Engineer: The target is holo-ACP synthase from Oscillatoriales: MNQVIIGHQLEVISTNYLTESIEKMGDNFAMKYFTTRERNTPNLGSTRNEYFAGRLAAKQAVLKIIGAENISWTDIEVERLLTGEPAIILYREAKFWERQLGIIQWFVSISHTSSYAAASVLAVGG

The starting minibinder is: MEEELREAVREYNEAVRRKDPPKAMAYLAKIIYLLSAPSRNHRVVRGGSRPLKKMLLIVFSISR

This is the structural model for those sequences.
């Protein structure tokens, strides 16, 4: 069966903006935007804010592809596969819309610099 | 620079939606250039442009 593009989006997030938001809001920011599993990612060290900026960019891309209202940031999780690659997991309202749009697969690529994180996301249906 | 990056991202996404590969490639190149600007610490954290280029190639291979 041939694949069909449901949506594609590239997003960028300022690492400085993320760093400032975390410093100002502490755990409240992280709890609003990241799942418990994402927040508990081990061994990030000094790269933590770049890592999360990339995940936030990926989540923003997912939201724009789905285009629906009332999706929480924690309905979207960017997991780290055993290969090290990022992958999208959707829950609750986001999962409902994934099914309604006919999305059967997500592709995610994330790049970081010292100032920005960029995420490119592709949703494919059958 | 930040405004220029945001505009390039908007134009990239629009070009892909309109199925315009030359324009999408041009704006992706601009985004990669803007992301690669030197930091004041003399150290450029490599963002790696290959994943972004690979994704665009996949997009156009499917959207035929």
């Amino acid at each position: 069966m041939n694949q069909v593009i449901i949506g594609h989006q590239l997003e960028v997030i300022s690492t400085n903006y993320l760093t400032e938001s975390i410093e100002k809001m502490g755990d409240n920011f992280a709890m609003k935007y990241f799942t418990t599993r994402e927040r508990n990612t081990p061994n990030l060290g000094s790269t933590r804010n770049e890592y999360f900026a990339g995940r936030l960019a990926a989540k923003q891309a997912v939201l724009k592809i789905i285009g629906a209202e009332n999706i929480s940031w924690t309905d979207i999780e960017v997991e780290r596969l055993l290969t090290g690659e990022p992958a999208i997991i959707l829950y609750r309202e986001a999962k409902f819309w994934e099914r309604q749009l006919g999305i059967i697969q997500w592709f995610v690529s994330i790049s970081h610099t010292s100032s920005y994180a960029a995420a490119s996301v592709l949703a494919v249906g059958g | 620079m930040e405004e220029e990056l945001r505009e390039a991202v908007r134009e990239y996404n629009e070009a892909v939606r309109r199925k315009d590969p030359p324009k999408a490639m041009a704006y992706l190149a601009k985004i990669i250039y803007l992301l690669s600007a030197p930091s004041r610490n003399h150290r450029v954290v490599r963002g790696g442009s290959r994943p972004l280029k690979k994704m665009l190639l996949i997009v156009f291979s499917i959207s035929r």

Analyst: Every structure and outcome here is a model's prediction, not a measurement.

Engineer: The first trial makes V45A and L52F in the binder's third helix. What happens?

Analyst: The effect is predicted to be neutral, so the starting design remains the baseline. Ala45 keeps valine's contact with target Thr113 and adds His112, while Phe52 spreads from target Ser111 to Ser109, Ala118 and Ser120. Binder Leu35 loses its backbone hydrogen bond to target Thr113, perhaps offsetting the extra packing.

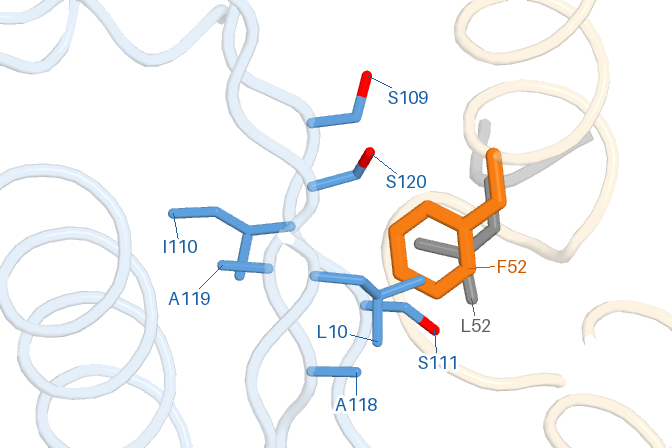
L52F near target Ser109, Ser111 and Ser120, with the old side chain gray, the new one orange and target residues blue. Here and below, any dashes link polar atoms that lie close in one sampled model; some don't hold up in repeat predictions, and the text doesn't count them.

Engineer: What about L5F in the first helix, with R46L and M55F in the third?

Analyst: That ranks far worse, with no reliable pose. In the baseline, Leu5 lies against target Val12 and Tyr116, Arg46 grazes target His112, and Met55 nestles among target Phe107, Val108, Ser120 and Leu122. Rigid rings may fit poorly where flexible chains sat, but no edit can be singled out.

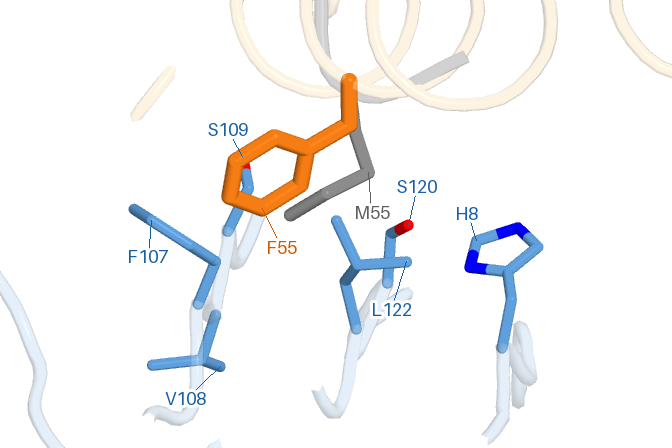
M55F with target Phe107, Val108, Ser120 and Leu122.

Engineer: And V45E with G47Y, both in the third helix?

Analyst: Predicted affinity decreases sharply. Glu45 trades target Thr113 for His112. Tyr47 reaches target Pro86 and Ile110 and hydrogen-bonds to His112, whereas glycine only brushed Ser111. However, binder Leu35, Leu52 and Ile62 all lose contacts, suggesting that accommodating the new side chains disturbs the wider fit.

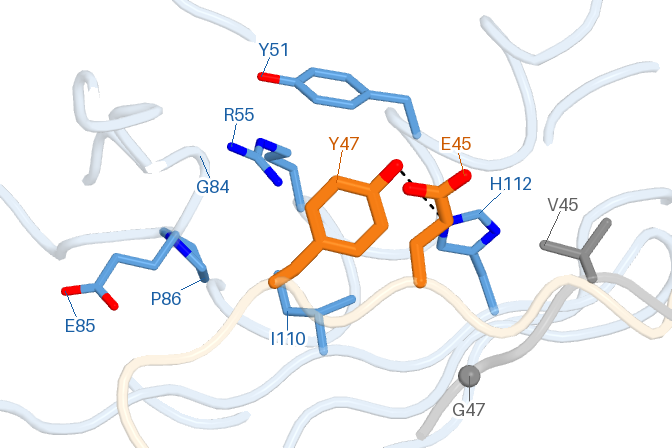
V45E and G47Y near target Pro86, Ile110 and His112, with the old binder laid onto the new pose.

Engineer: Next are R17W in the first helix and S39M in a loop.

Analyst: The pair is predicted to bind much worse. Neither arginine nor tryptophan at 17 holds a steady contact. Met39 rests on target Thr113, where serine only grazed Ser114, and binder Leu35 loses its backbone bond to that threonine. Leaving a greasy tryptophan without a partner may also cost something.

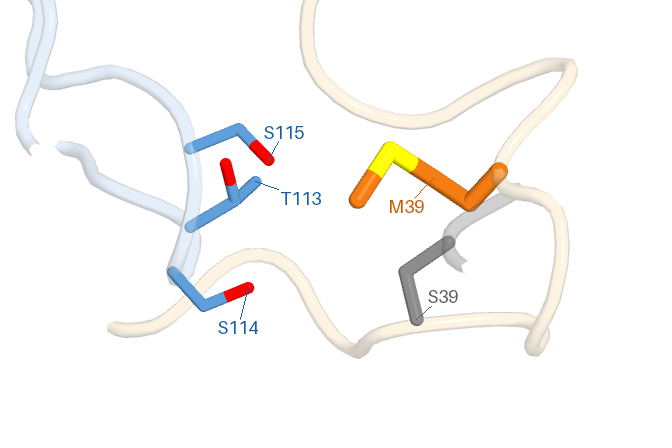
S39M beside target Thr113, Ser114 and Ser115.

Engineer: How do V16Y and R17Y fare in the first helix?

Analyst: They are predicted to be strongly deleterious, and the binder has no dependable placement. Val16 sits against target His8 in the baseline, so tyrosine may crowd that spot, though the loss of Arg17 could also matter.

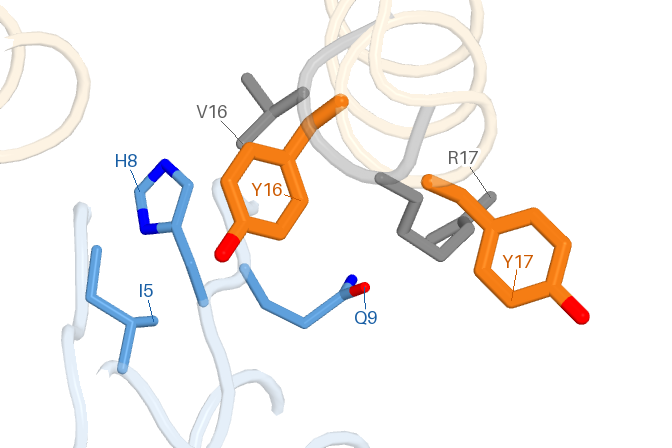
V16Y and R17Y near target Ile5, His8 and Gln9.

Engineer: What of V9A in the first helix and S39T in the loop?

Analyst: This ranks better and becomes the baseline. Ala9 keeps target Val12 but gives up Leu10, and Thr39 has no steady contact. Binder Arg46 gains a backbone-to-backbone hydrogen bond with target His112, so the benefit may come from subtle reseating.

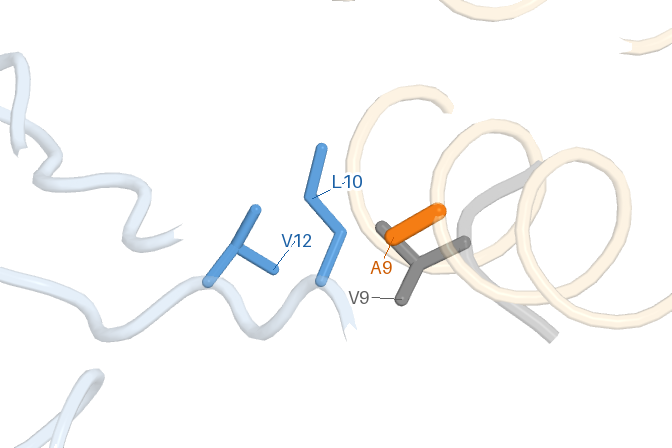
V9A with target Leu10 and Val12.

Engineer: From there, what do A9R in the first helix and I62V and S63D at the end of the third do?

Analyst: Predicted affinity falls steeply, and the pose becomes uncertain. Arginine brings a charge to the nonpolar contact with target Val12, and valine shortens a side chain that lay on target Gln3, Val4 and Ile5. Either could hurt, as could the acid replacing Ser63, which had no stable partner.

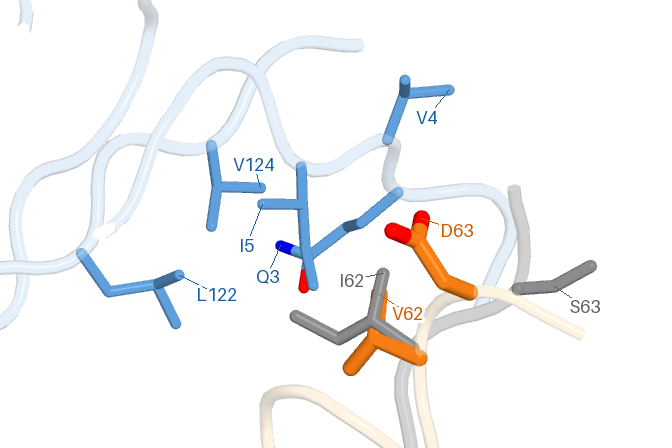
I62V and S63D near target Gln3, Val4 and Ile5.

Engineer: Then R6H in the first helix and L28W in the second?

Analyst: The predicted effect is strongly negative. His6 settles on target Val12, which arginine only brushed, but Trp28 loses leucine's light touch on target Leu10. The third helix also gives up contacts with target Ser111, His112 and Thr113, possibly because tryptophan alters how the binder's helices pack.

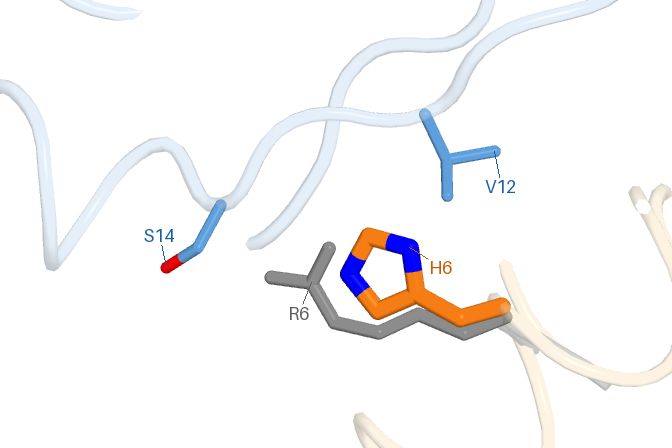
R6H beside target Val12 and Ser14.

Engineer: How about N13V and L28Y, in those same helices?

Analyst: That variant ranks far worse. Asn13 lies against target Gln9 and Leu10 and hydrogen-bonds to the Leu10 backbone, which valine's side chain cannot do. Tyr28 merely grazes target Leu10, as leucine did. Other contacts come and go, but leaving a strand's backbone unpartnered is a plausible cost.

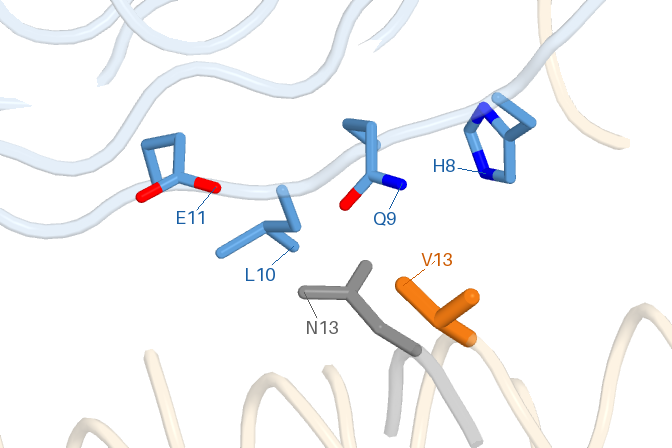
N13V with target His8, Gln9 and Leu10.

Engineer: What follows from N41D in the loop and I58L in the third helix?

Analyst: These are predicted to be beneficial, and both carry forward. Position 41 stays clear of the target. Leu58 packs against target Phe107 and Leu122, which isoleucine hardly reached. Branching farther from the backbone probably suits this hydrophobic patch, though the edits are not tested separately.

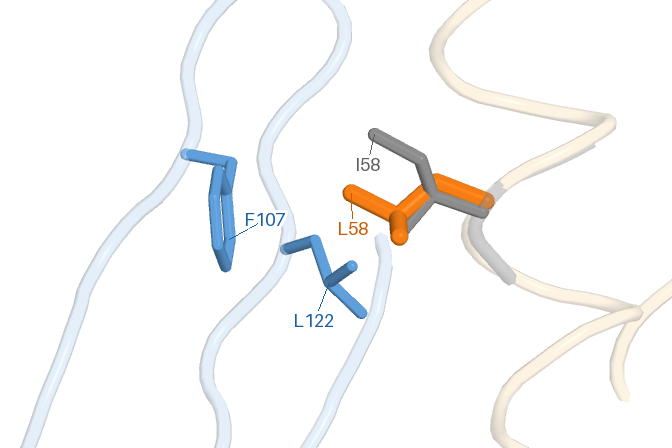
I58L with target Phe107 and Leu122.

Engineer: Now M1I and E2R at the binder's N-terminus, plus L28F in the second helix.

Analyst: The result is predicted to bind much worse. Positions 1 and 2 meet target Tyr116 much as before, while Phe28 makes no steady contact. Binder Leu35 loses target Thr113 and Tyr116, and binder Pro38 loses target Ser115. The ring may be nudging the second helix away.

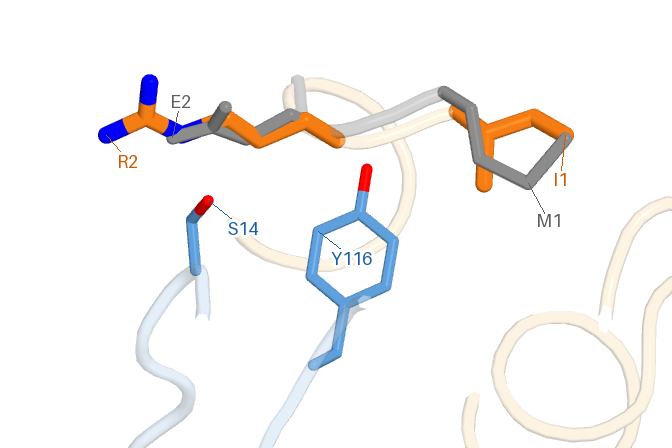
E2R and M1I near target Ser14 and Tyr116.

Engineer: And E2L and A9Y in the first helix, with R46L in the third?

Analyst: Predicted affinity decreases greatly, with no trustworthy pose. Baseline Arg46 forms a salt bridge with target Glu50, which leucine cannot replace. Swapping Glu2 at target Tyr116, or putting a large ring against target Val12, could contribute too.

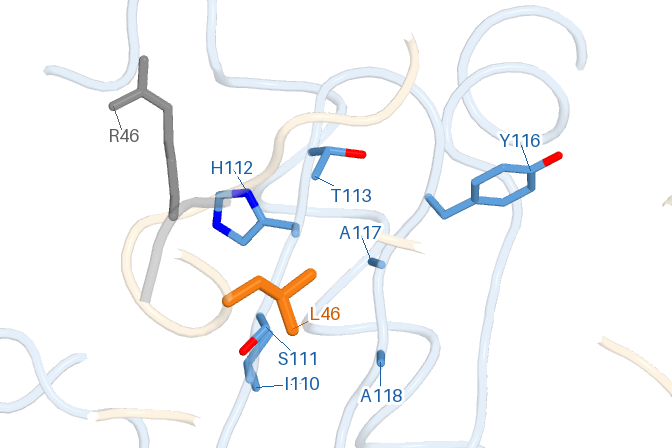
R46L near target His112 and Thr113, with the variant laid onto the earlier design's pose.

Engineer: What about one edit per helix, Y12W, L28W and V45T?

Analyst: It ranks far worse, and the pose shifts. Trp12 covers more surface but lacks tyrosine's hydrogen bond to target His8. Trp28 now reaches across the target's sheet from Leu10 to Ser111, and Thr45 moves from target Thr113 to a backbone bond with His112. The added bulk seems to win contacts by displacing the binder.

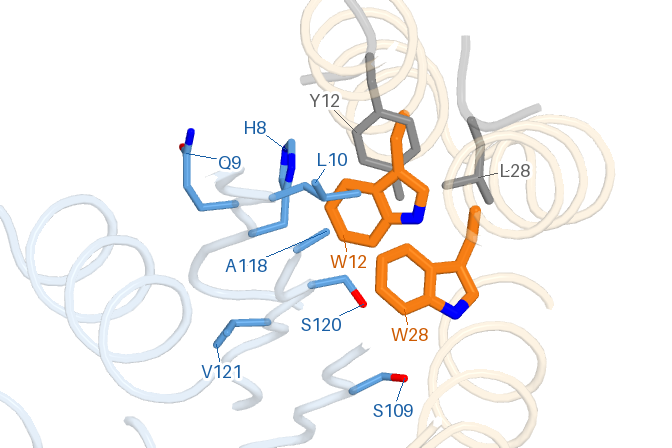
Y12W and L28W with target His8, Leu10, Ser109 and Ser120.

Engineer: Next come M1F at the N-terminus, N13H in the first helix and L52M in the third.

Analyst: The predicted effect is negative. Phe1 still only skims target Tyr116. His13 preserves the bond to the target's Leu10 backbone but loses Gln9, and Met52 extends well beyond target Ser109 and Ser111. Binder Ala9 and Val16 lose their contacts, so a looser first helix may outweigh that gain.

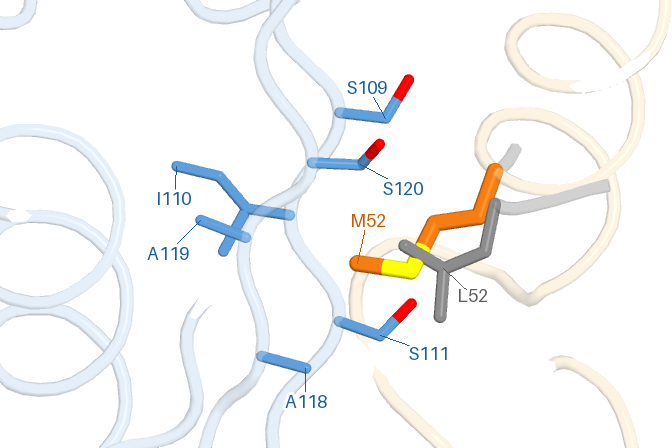
L52M with target Ser109, Ser111, Ala118 and Ser120.

Engineer: How do V45K and L58D do in the third helix?

Analyst: They are predicted to be highly deleterious, and the binder moves. Asp58 abandons target Phe107 and Leu122, as expected for a charge facing hydrophobic residues. Lys45 exchanges target Thr113 for His112, and binder Asp41 ends up near the like charge of target Glu50.

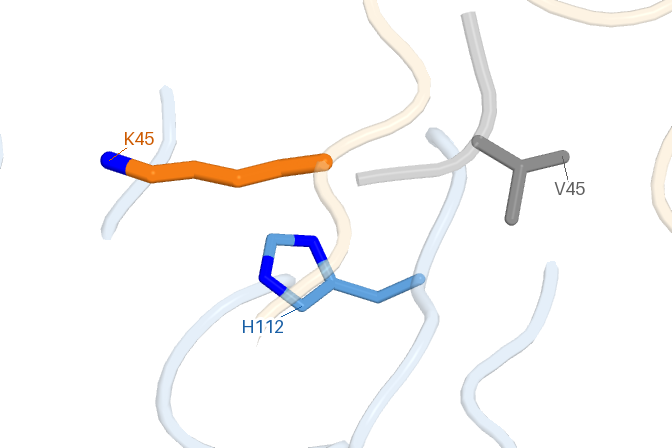
V45K beside target His112, with the old binder laid onto the new pose.

Engineer: And A9L with Y12K in the first helix?

Analyst: Predicted binding is much worse, and no clear pose emerges. Lysine removes the ring that lies on target His8 and Leu10, along with the hydroxyl suited to bonding His8. That seems the likelier cause, although leucine facing target Val12 may share the blame.

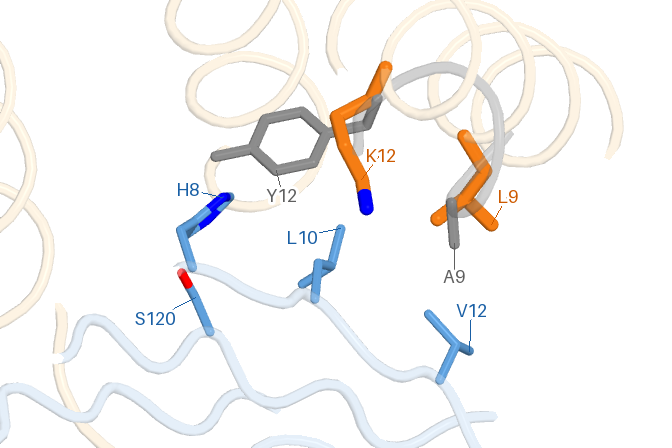
Y12K and A9L near target His8, Leu10 and Val12.

Engineer: What about D41E in the loop, with L52F and I62T in the third helix?

Analyst: This ranks worse. Glu41 stays off the target and Phe52 again broadens its contacts, but Thr62 lets go of target Gln3, Val4 and Ile5. Since L52F appeared earlier in a neutral pair, the smaller, polar threonine is the stronger suspect.

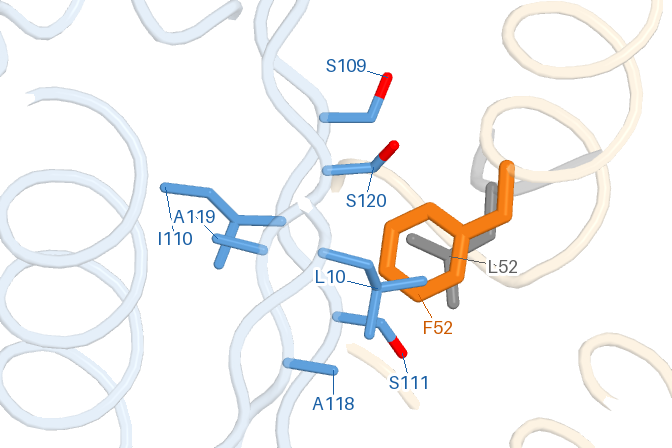
L52F with target Ser109, Ile110, Ser111 and Ser120.

Engineer: Then V44K, S49A and P51K, all in the third helix?

Analyst: Predicted affinity increases, making this the baseline. Lys44 forms a salt bridge with target Glu50, whereas valine only brushed His112 and Thr113. Ala49 lightly touches target Ser111, and Lys51 retains proline's backbone bond to target Ser109. The charge pairing and greater helix propensity may both help, even though binder Leu35 loses its bond to target Thr113.

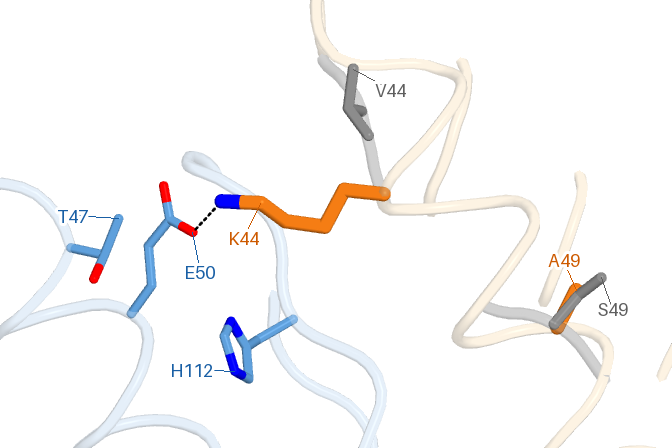
V44K and S49A near target Thr47, Glu50 and His112.

Engineer: What do A9I, P38R and S63M do, in the first, second and third helices?

Analyst: The predicted effect is positive, and all three are kept. Ile9 stays on target Val12, showing that a larger side chain can fit there. Arg38 still lies on target Tyr116 and, unlike proline, makes a backbone hydrogen bond to Ser115. Met63 packs against target Ile5, which serine scarcely reached. These gains apparently outweigh binder Glu2 leaving target Tyr116.

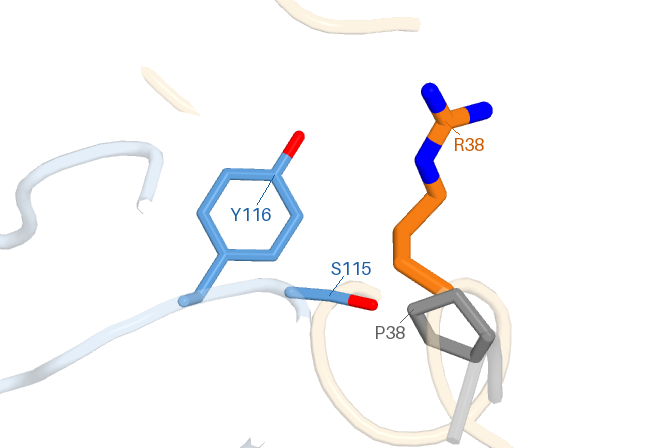
P38R with target Ser115 and Tyr116.

Engineer: Which design is best overall?

Analyst: This last one, which ranks far better than the start and has a confidently predicted interface. It carries A9I, P38R, S39T, N41D, V44K, S49A, P51K, I58L and S63M: MEEELREAIREYNEAVRRKDPPKAMAYLAKIIYLLSARTRDHRKVRGGARKLKKMLLLVFSIMR

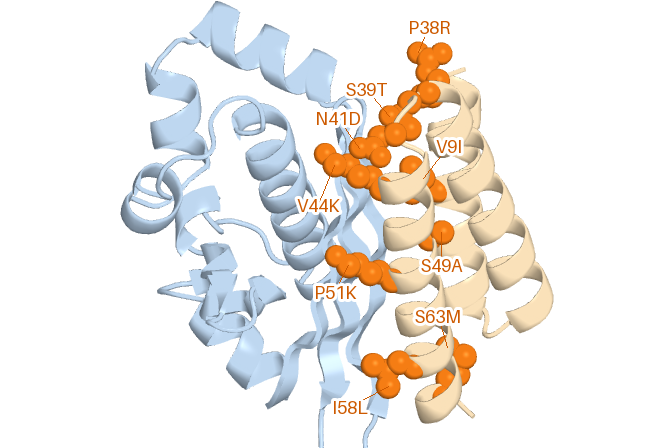
The final complex, with the target pale blue, the binder pale orange and side chains that differ from the start as orange spheres.

Engineer: So what does this target want from a binder?

Analyst: The predictions favor nonpolar side chains along its sheet: binder Met55, Leu58, Val59, Ile62 and Met63 cover target Phe107, Leu122 and Ile5. In the binder's first helix they favor alanine or isoleucine at 9, Tyr12 and Val16 against target His8, and a hydrogen-bonding Asn13 at the target's Leu10 backbone. Binder Leu5, Leu35 and Arg38 gather around target Tyr116, and a positive charge at binder position 44 complements target Glu50.

They disfavor aromatic rings at binder position 28, charged or polar replacements at 58 and 62, and losing Tyr12, while broader packing at 52 brings no evident gain. Because every trial combines edits, each of these preferences remains an inference.